Mutating a minibinder against dihydroorotase

The target is dihydroorotase from Flavobacteriaceae, possibly a single domain of it: MKNLILAILFLIGITQSNSQENKYLPKQKIQVGVIMKIGHPEARIYNYIDFPRSNFIIKRGGIIDYKRIPGTKVVIVGVEDKKNGTRLVRIKRADGGRFFGSHPSVIANLEKALSSGELQII

The starting binder has 65 residues: DYYDFFRQNNLGAYYEILDDEYEPENGRYSREDFRRFLRRRRRDFEDEDLRDLLDDADDWARRNQ

Backbone model:
Amino acid sequence: MKNLILAILFLIGITQSNSQENKYLPKQKIQVGVIMKIGHPEARIYNYIDFPRSNFIIKRGGIIDYKRIPGTKVVIVGVEDKKNGTRLVRIKRADGGRFFGSHPSVIANLEKALSSGELQII
Amino acid sequence: DYYDFFRQNNLGAYYEILDDEYEPENGRYSREDFRRFLRRRRRDFEDEDLRDLLDDADDWARRNQ
Repeated sequence: MKNLILAILFLIGITQSNSQENKYLPKQKIQVGVIMKIGHPEARIYNYIDFPRSNFIIKRGGIIDYKRIPGTKVVIVGVEDKKNGTRLVRIKRADGGRFFGSHPSVIANLEKALSSGELQII
Repeated sequence: DYYDFFRQNNLGAYYEILDDEYEPENGRYSREDFRRFLRRRRRDFEDEDLRDLLDDADDWARRNQ
């Protein structure tokens, strides 16, 4: 048998991952490392992703351009499950950049951001 | 009351967990509850952003008490 790819030749494991995972992550398997995409807010602003205030962005040399936010790929770097059922996630841009050029991460209400379309599972 | 403050400052996600961490007195959070919440979560903010938020919260509390 051949899970013989122990140290270097774990192609069997990689193959199993390739065959199962890329587009079928269930909502319930939200954990650190999951990639998502920022969508459009239902309102004028994002209600469920807590982007920094405009003056905070400017004070850090950032550029306020909300029209460039939709489509941004993000990665979950922290998850908090609260007693009231709320799940907060900390997200960073998947490309390693900063939101608006100024802020490395933001917090979002995961379930409300998903149900409103502000965050999307890819 | 504090809902408007949180919304005006893009803290909606934090507002939703405020109830999880504090019991409001008569359905209302005190100024100290809000300040304590922000200080407890200081790692979530850049230092200058947090200082400005705490100052704004104090100003807001004075106007609405």

The target site spans a helix (F56, K59, R60), strands (including E80, K82, L88, R90 and I107) and loops (including N47, D50, F51, R53, K83, N84 and H103). All structures and binding effects here come from computation, and none was measured at the bench. Every mutation is in the binder and is made on the best design so far, initially the starting sequence.

1. N10, in the loop after binder helix 1, hydrogen-bonds to the backbone of target F51. Would you keep the N10G mutant or drop it? Prediction: Drop it; binding is expected to suffer badly. No reliable bound arrangement emerges. Glycine has no amide side chain to make that bond, and it may also loosen the loop.

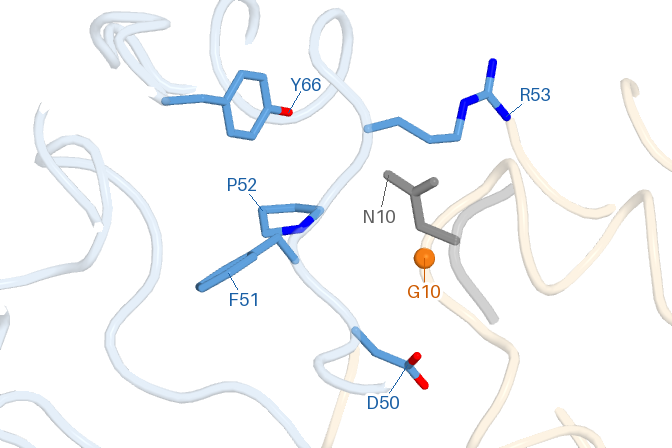
N10G near target F51 and R53, with the old side chain gray, the new one orange and target residues blue. The close-ups each come from a single predicted structure, whose polar contacts are dashed; the text counts only contacts that most of the models share.

2. N9 in helix 1 hydrogen-bonds to and rests against target R53. E16 in helix 2 hydrogen-bonds to target N84 and N109 and forms a salt bridge with K112. Could N9A with E16K weaken the interaction? Prediction: Yes, it likely weakens it. The binder's placement becomes uncertain. Alanine gives up a polar contact and lysine brings like charge toward target K112, so either could be responsible.

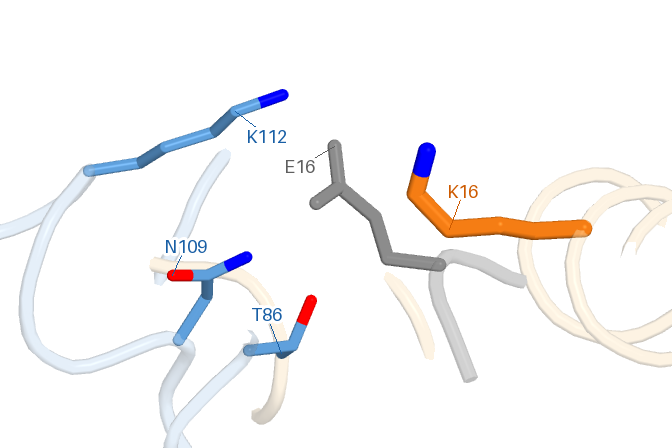
E16K, overlaid on the earlier pose, with target T86, N109 and K112.

3. D44 in helix 3 forms a salt bridge with target R90, and L53 in helix 4 packs against target F56. Evaluate the effect of D44E with L53N on affinity. Prediction: Computed affinity decreases sharply. The model finds no convincing complex. Glutamate preserves the charge, whereas polar asparagine is a poor partner for an aromatic ring, making L53N the likelier, though unproven, cause.

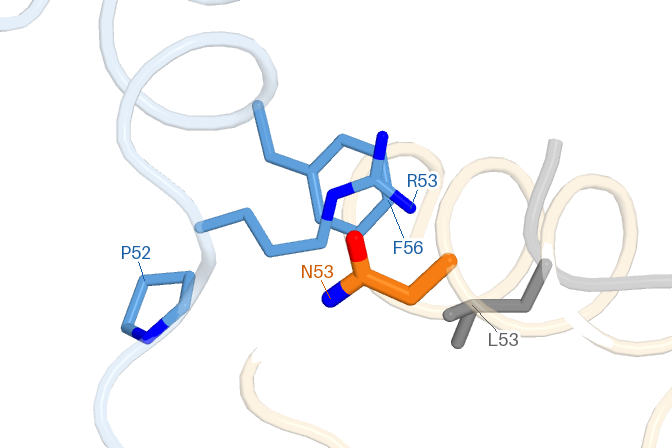
L53N, overlaid on the earlier pose, with target P52, R53 and F56.

4. N10F replaces the asparagine that bonds to the backbone of target F51. Does this mutant bind less well than the best design so far? Prediction: Yes, far less well in the model. Its position on the target is unresolved. With glycine and phenylalanine both faring poorly, the asparagine's hydrogen bond probably matters more than size alone.

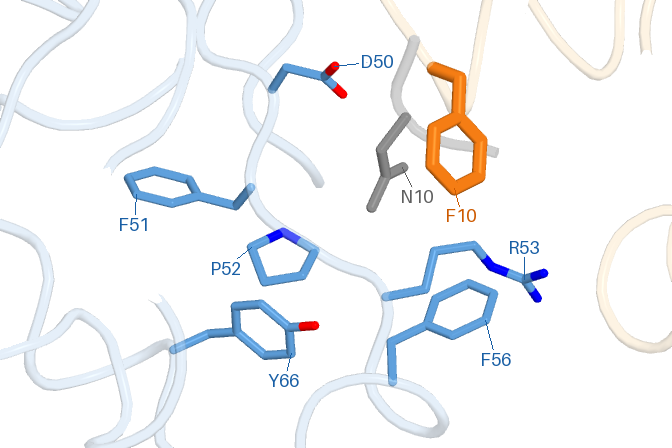
N10F among target D50, F51, R53 and F56.

5. In helix 2, the backbone of A13 hydrogen-bonds to target D50. D20 lies against target K82, K83 and N84, bonding to the backbone of the latter two. Estimate whether A13R with D20Q improves, impairs or maintains binding. Prediction: It likely impairs it severely. No dependable docking results. Arginine may crowd a close approach, while glutamine adds length and removes a charge suited to the lysines.

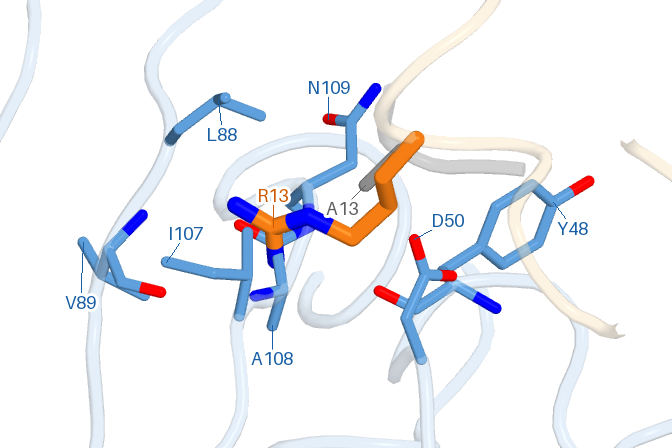
A13R, overlaid on the earlier pose, with target D50, L88 and I107.

6. G12 in helix 2 hydrogen-bonds through its backbone to target D50; R39 in helix 3 makes no lasting target contact. After G12R with R39Y, does the binder attach better than before? Prediction: Yes, it should attach better. R12 keeps the backbone bond and leans on target N47, binder D44 now also packs against target R90, and Y39 stays out of contact. The added surface may help, though neither mutation is tested alone. Both are carried forward.

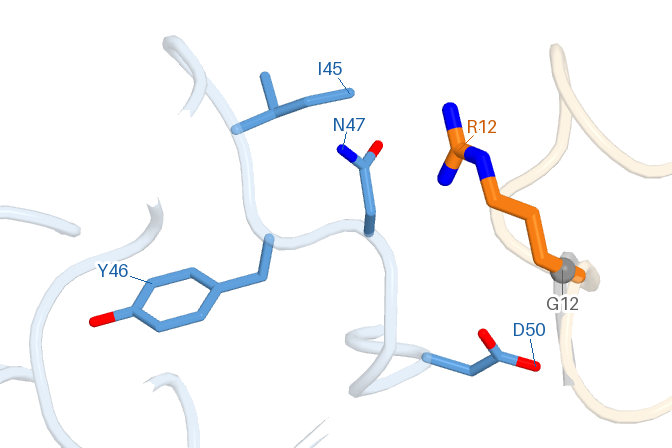
G12R beside target Y46, N47 and D50.

7. F34 in helix 3 has no persistent contact with the target. Would you keep the F34V mutant or drop it? Prediction: Keep it; modelled binding improves. V34 makes no contact either, but binder E48 gains packing and a salt bridge with target K59, while binder R41 nears the like-charged target R90. The effect seems indirect, perhaps through altered helix packing. F34V joins the best design so far.

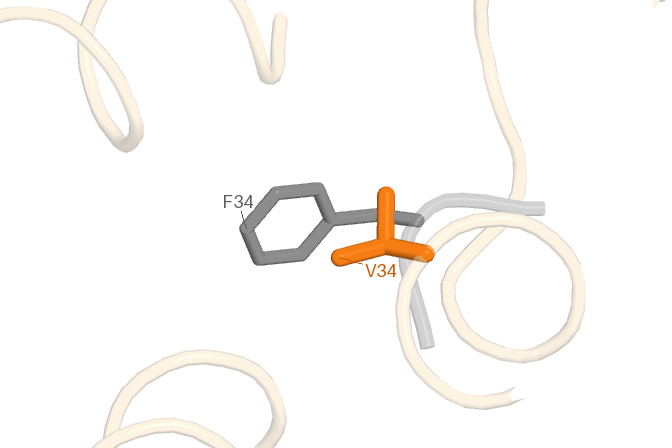
F34V, with no target residue near enough to draw.

8. D44 pairs with target R90, and E46, in the loop before helix 4, packs and forms a salt bridge with target R60. Could D44E with E46P weaken the interaction? Prediction: Yes, it likely weakens it greatly. E44 retains its salt bridge, and P46 rests on target R60 and H103 without a charge. Binder E21 loses its salt bridge to target K82, and binder E48 its packing on K59. Together the mutations may disturb the fit, but neither can be singled out.

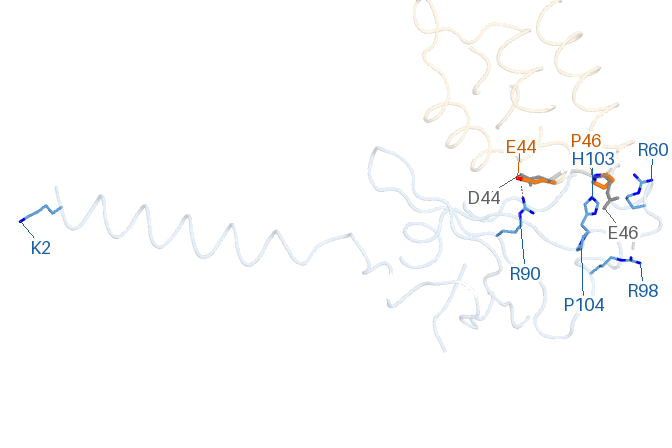
E46P and D44E with target R60, R90 and H103.

9. In helix 2, Y14 hydrogen-bonds to target D50 and R90 and packs against I107, while I17 touches target L88. Evaluate the effect of Y14I with I17Y on affinity. Prediction: Expected affinity falls steeply. I14 keeps the D50 and I107 contacts but loses the R90 bond. Y17 reaches target E80 and K82 as well as L88, and binder D20 lets go of target K83. The missing hydroxyl at 14 or extra bulk at 17 may outweigh the new contacts.

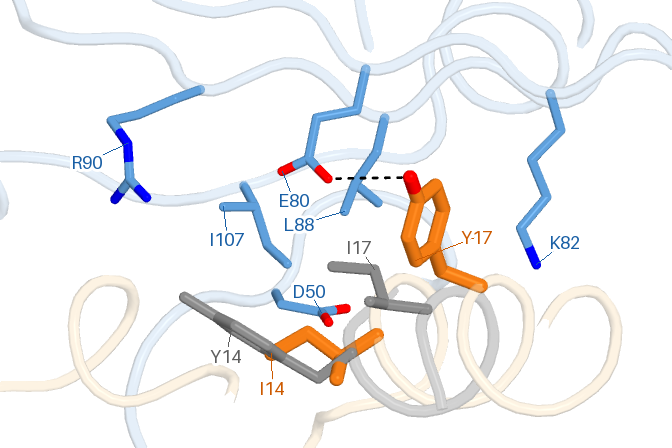
I17Y and Y14I with target E80, K82, L88, R90 and I107.

10. D44 forms its salt bridge with target R90, while L50 in helix 4 has no regular target contact. Does the mutant with D44E and L50F bind less well than the best design so far? Prediction: No, about as well in the model. E44 keeps the bridge, F50 remains out of contact, and binder E48 loses touch with target K59. The longer acid appears tolerable in this setting, but with no gain, neither mutation is kept.

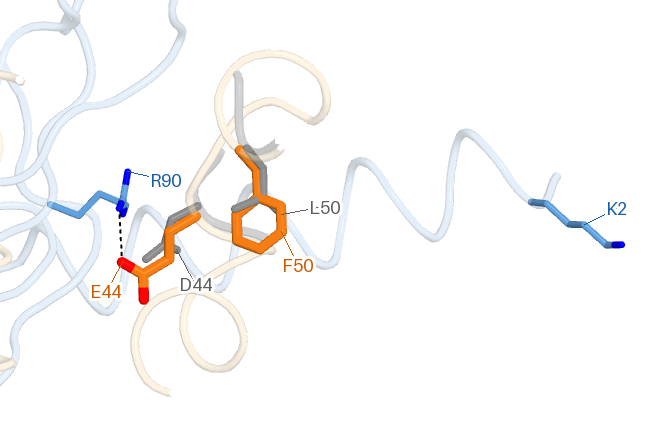
D44E and L50F with target R90.

11. R12 rests on target N47 and bonds through its backbone to D50; D33 in helix 3 makes no stable target contact. Estimate whether R12H with D33A improves, impairs or maintains binding. Prediction: It likely impairs it. H12 keeps both contacts and A33 gains none. However, binder Y14 loses its bonds to target D50 and R90, and binder I17 leaves target L88. Despite new contacts nearby, helix 2 may sit less well, through either mutation.

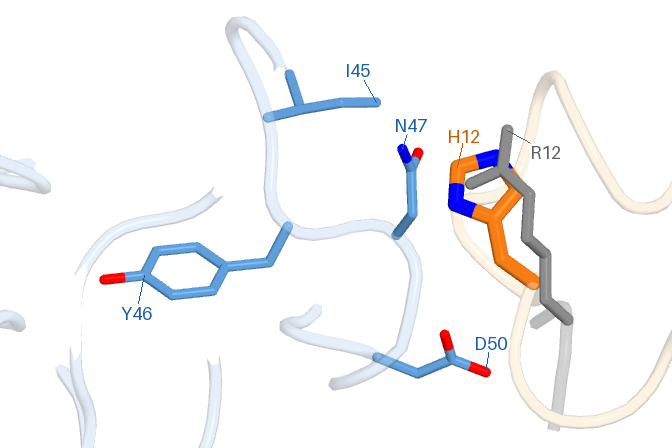
R12H beside target Y46, N47 and D50.

12. R12 contacts target N47 and D50, and E48 in helix 4 packs and forms a salt bridge with target K59. After R12Y with E48T, does the binder attach better than before? Prediction: No, it should attach much less well. Y12 preserves arginine's contacts, while T48 only grazes target R60. Losing the charge at either position could matter, and the pair leaves this unsettled.

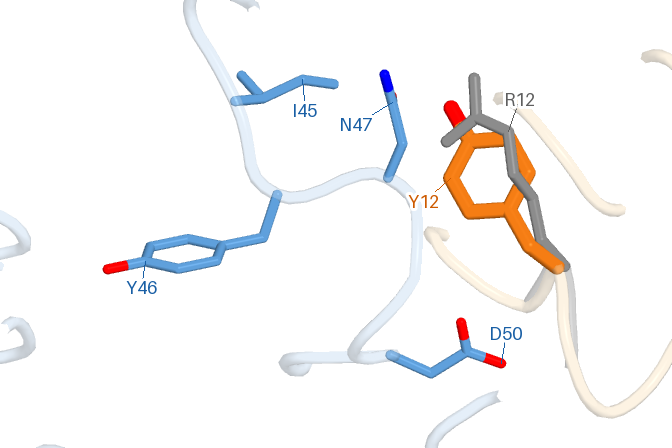
R12Y beside target Y46, N47 and D50.

13. D19 in helix 2 has no sustained target contact, while E46 packs and pairs with target R60. Would you keep the mutant with D19K and E46P or drop it? Prediction: Keep it; computed binding improves. K19 stays out of contact, P46 lies against target R60 and H103, and binder E48 loses its salt bridge to target K59. Proline may stiffen the loop, but it fared poorly alongside D44E, so context seems important and D19K may contribute. Both are carried forward.

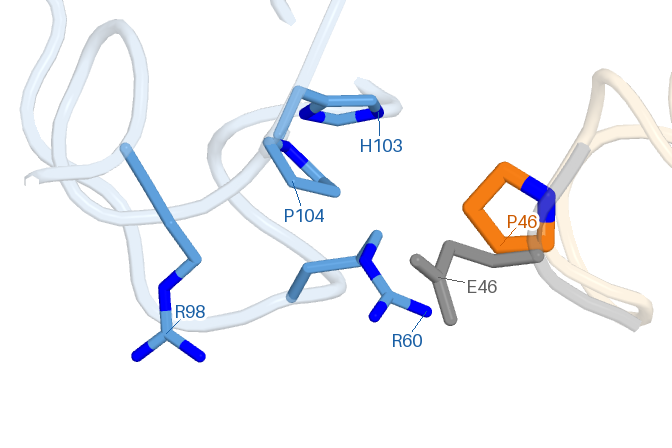
E46P with target R60, R98 and H103.

14. D20 packs against target K82 and K83 and bonds to the backbone of K83 and N84; D44 pairs with target R90. Could D20E with D44V weaken the interaction? Prediction: Yes, it likely weakens it drastically. The complex cannot be modelled with confidence. Glutamate may be too long for those backbone bonds, and valine cannot form a salt bridge.

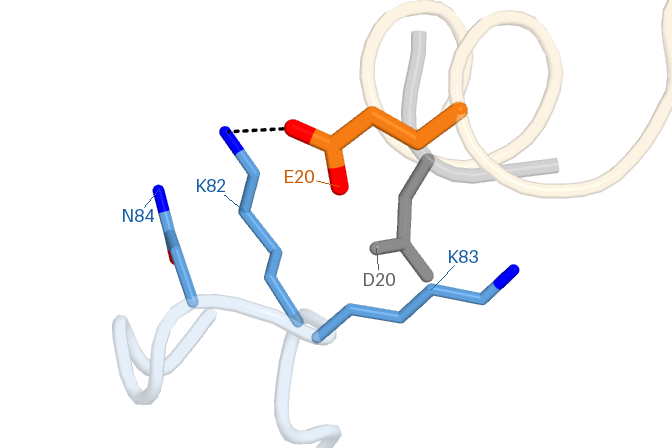
D20E with target K82, K83 and N84.

15. D44 pairs with target R90, and D52 in helix 4 packs against target F56 and pairs with K59. Evaluate the effect of D44V with D52N on affinity. Prediction: Modelled affinity decreases greatly. The binder shifts, with V44 touching target E80 and bonding through its backbone to R90, and N52 moving to target R60. Binder N9 and Y14 lose their bonds to target R53 and R90, respectively. The two acids probably help hold the binder in register.

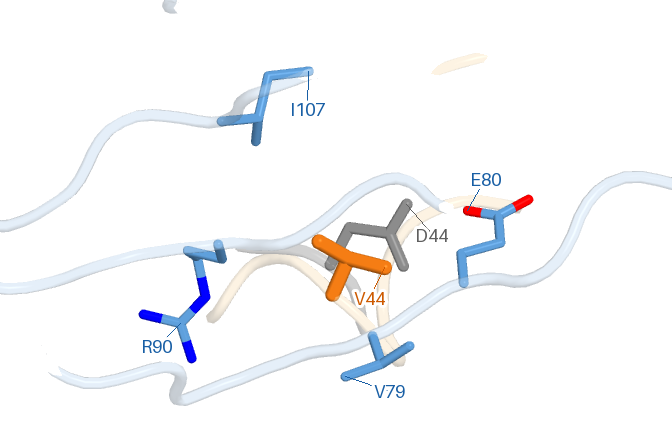
D44V with target E80, R90 and I107, the earlier binder overlaid on the new pose.

16. I17 in helix 2 packs against target K82 and L88. Does the I17K mutant bind less well than the best design so far? Prediction: Yes, it is expected to bind far less well. No trustworthy placement is found. Lysine probably suits neither the hydrophobic L88 nor the positive K82.

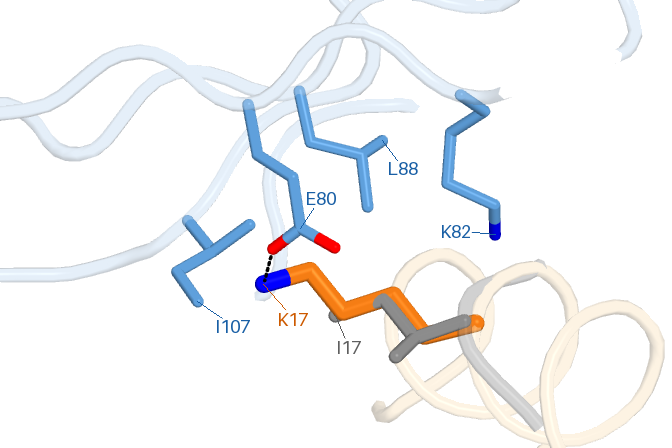
I17K with target E80, K82, L88 and I107.

17. A13 bonds through its backbone to target D50 and packs against I107. Estimate whether A13F improves, impairs or maintains binding. Prediction: It likely impairs it heavily. No well-defined complex emerges. As with the earlier mutant containing A13R, a large side chain probably lacks room where helix 2 meets the target.

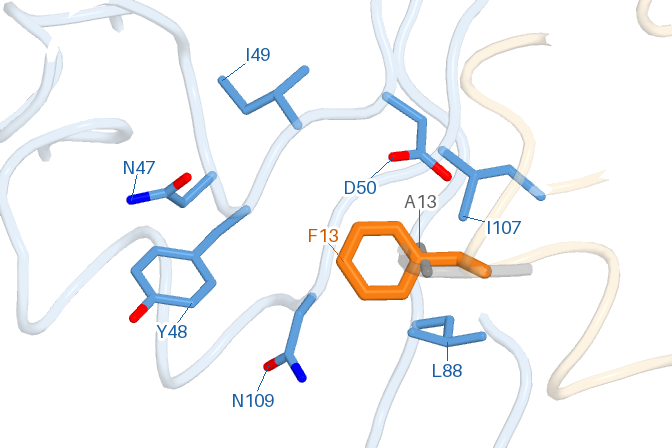
A13F with target D50, L88, I107 and N109.

The best design overall is mutant 13, carrying G12R, D19K, F34V, R39Y and E46P. Its interface is modelled confidently, and it is predicted to bind far better than the start: DYYDFFRQNNLRAYYEILKDEYEPENGRYSREDVRRFLYRRRRDFPDEDLRDLLDDADDWARRNQ

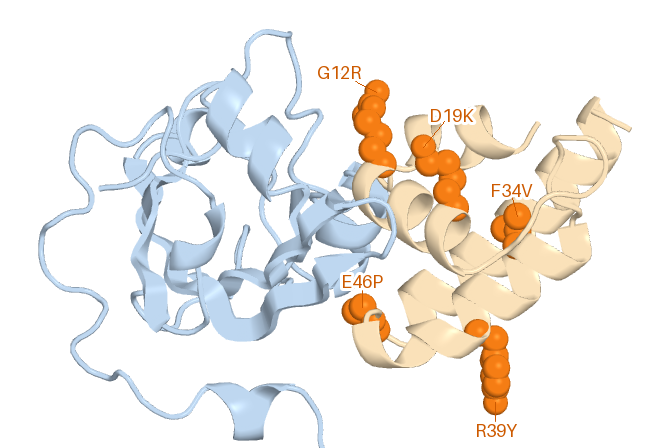
The final complex, with the target pale blue, the binder pale orange and the mutated side chains as orange spheres.

The predictions favor a close-fitting helix 2, with backbone bonds from binder positions 12 to 14 to target D50, small alanine at 13 and hydrophobic isoleucine at 17 against target L88. They also favor asparagine at 10, although its bond is not among the final contacts. Paired mutations give weaker support for binder R12 by target N47, Y14 by R90 and I107, and L53 on F56.

Around this core, the target's basic residues appear to want acids: binder D20 and E21 by target K82, D44 by R90, D52 by K59 and D56 by R53. Binder R41 pairs with target E80, and binder N9 and D49 hydrogen-bond to target R53 and H103, respectively. Valine at 34 helps in the model without touching the target, while proline at 46 is favored with D19K but not with D44E. Avoid bulk at 13, lysine at 17, and glycine or phenylalanine at 10, and be wary of lengthening D20 or neutralizing D44 and D52.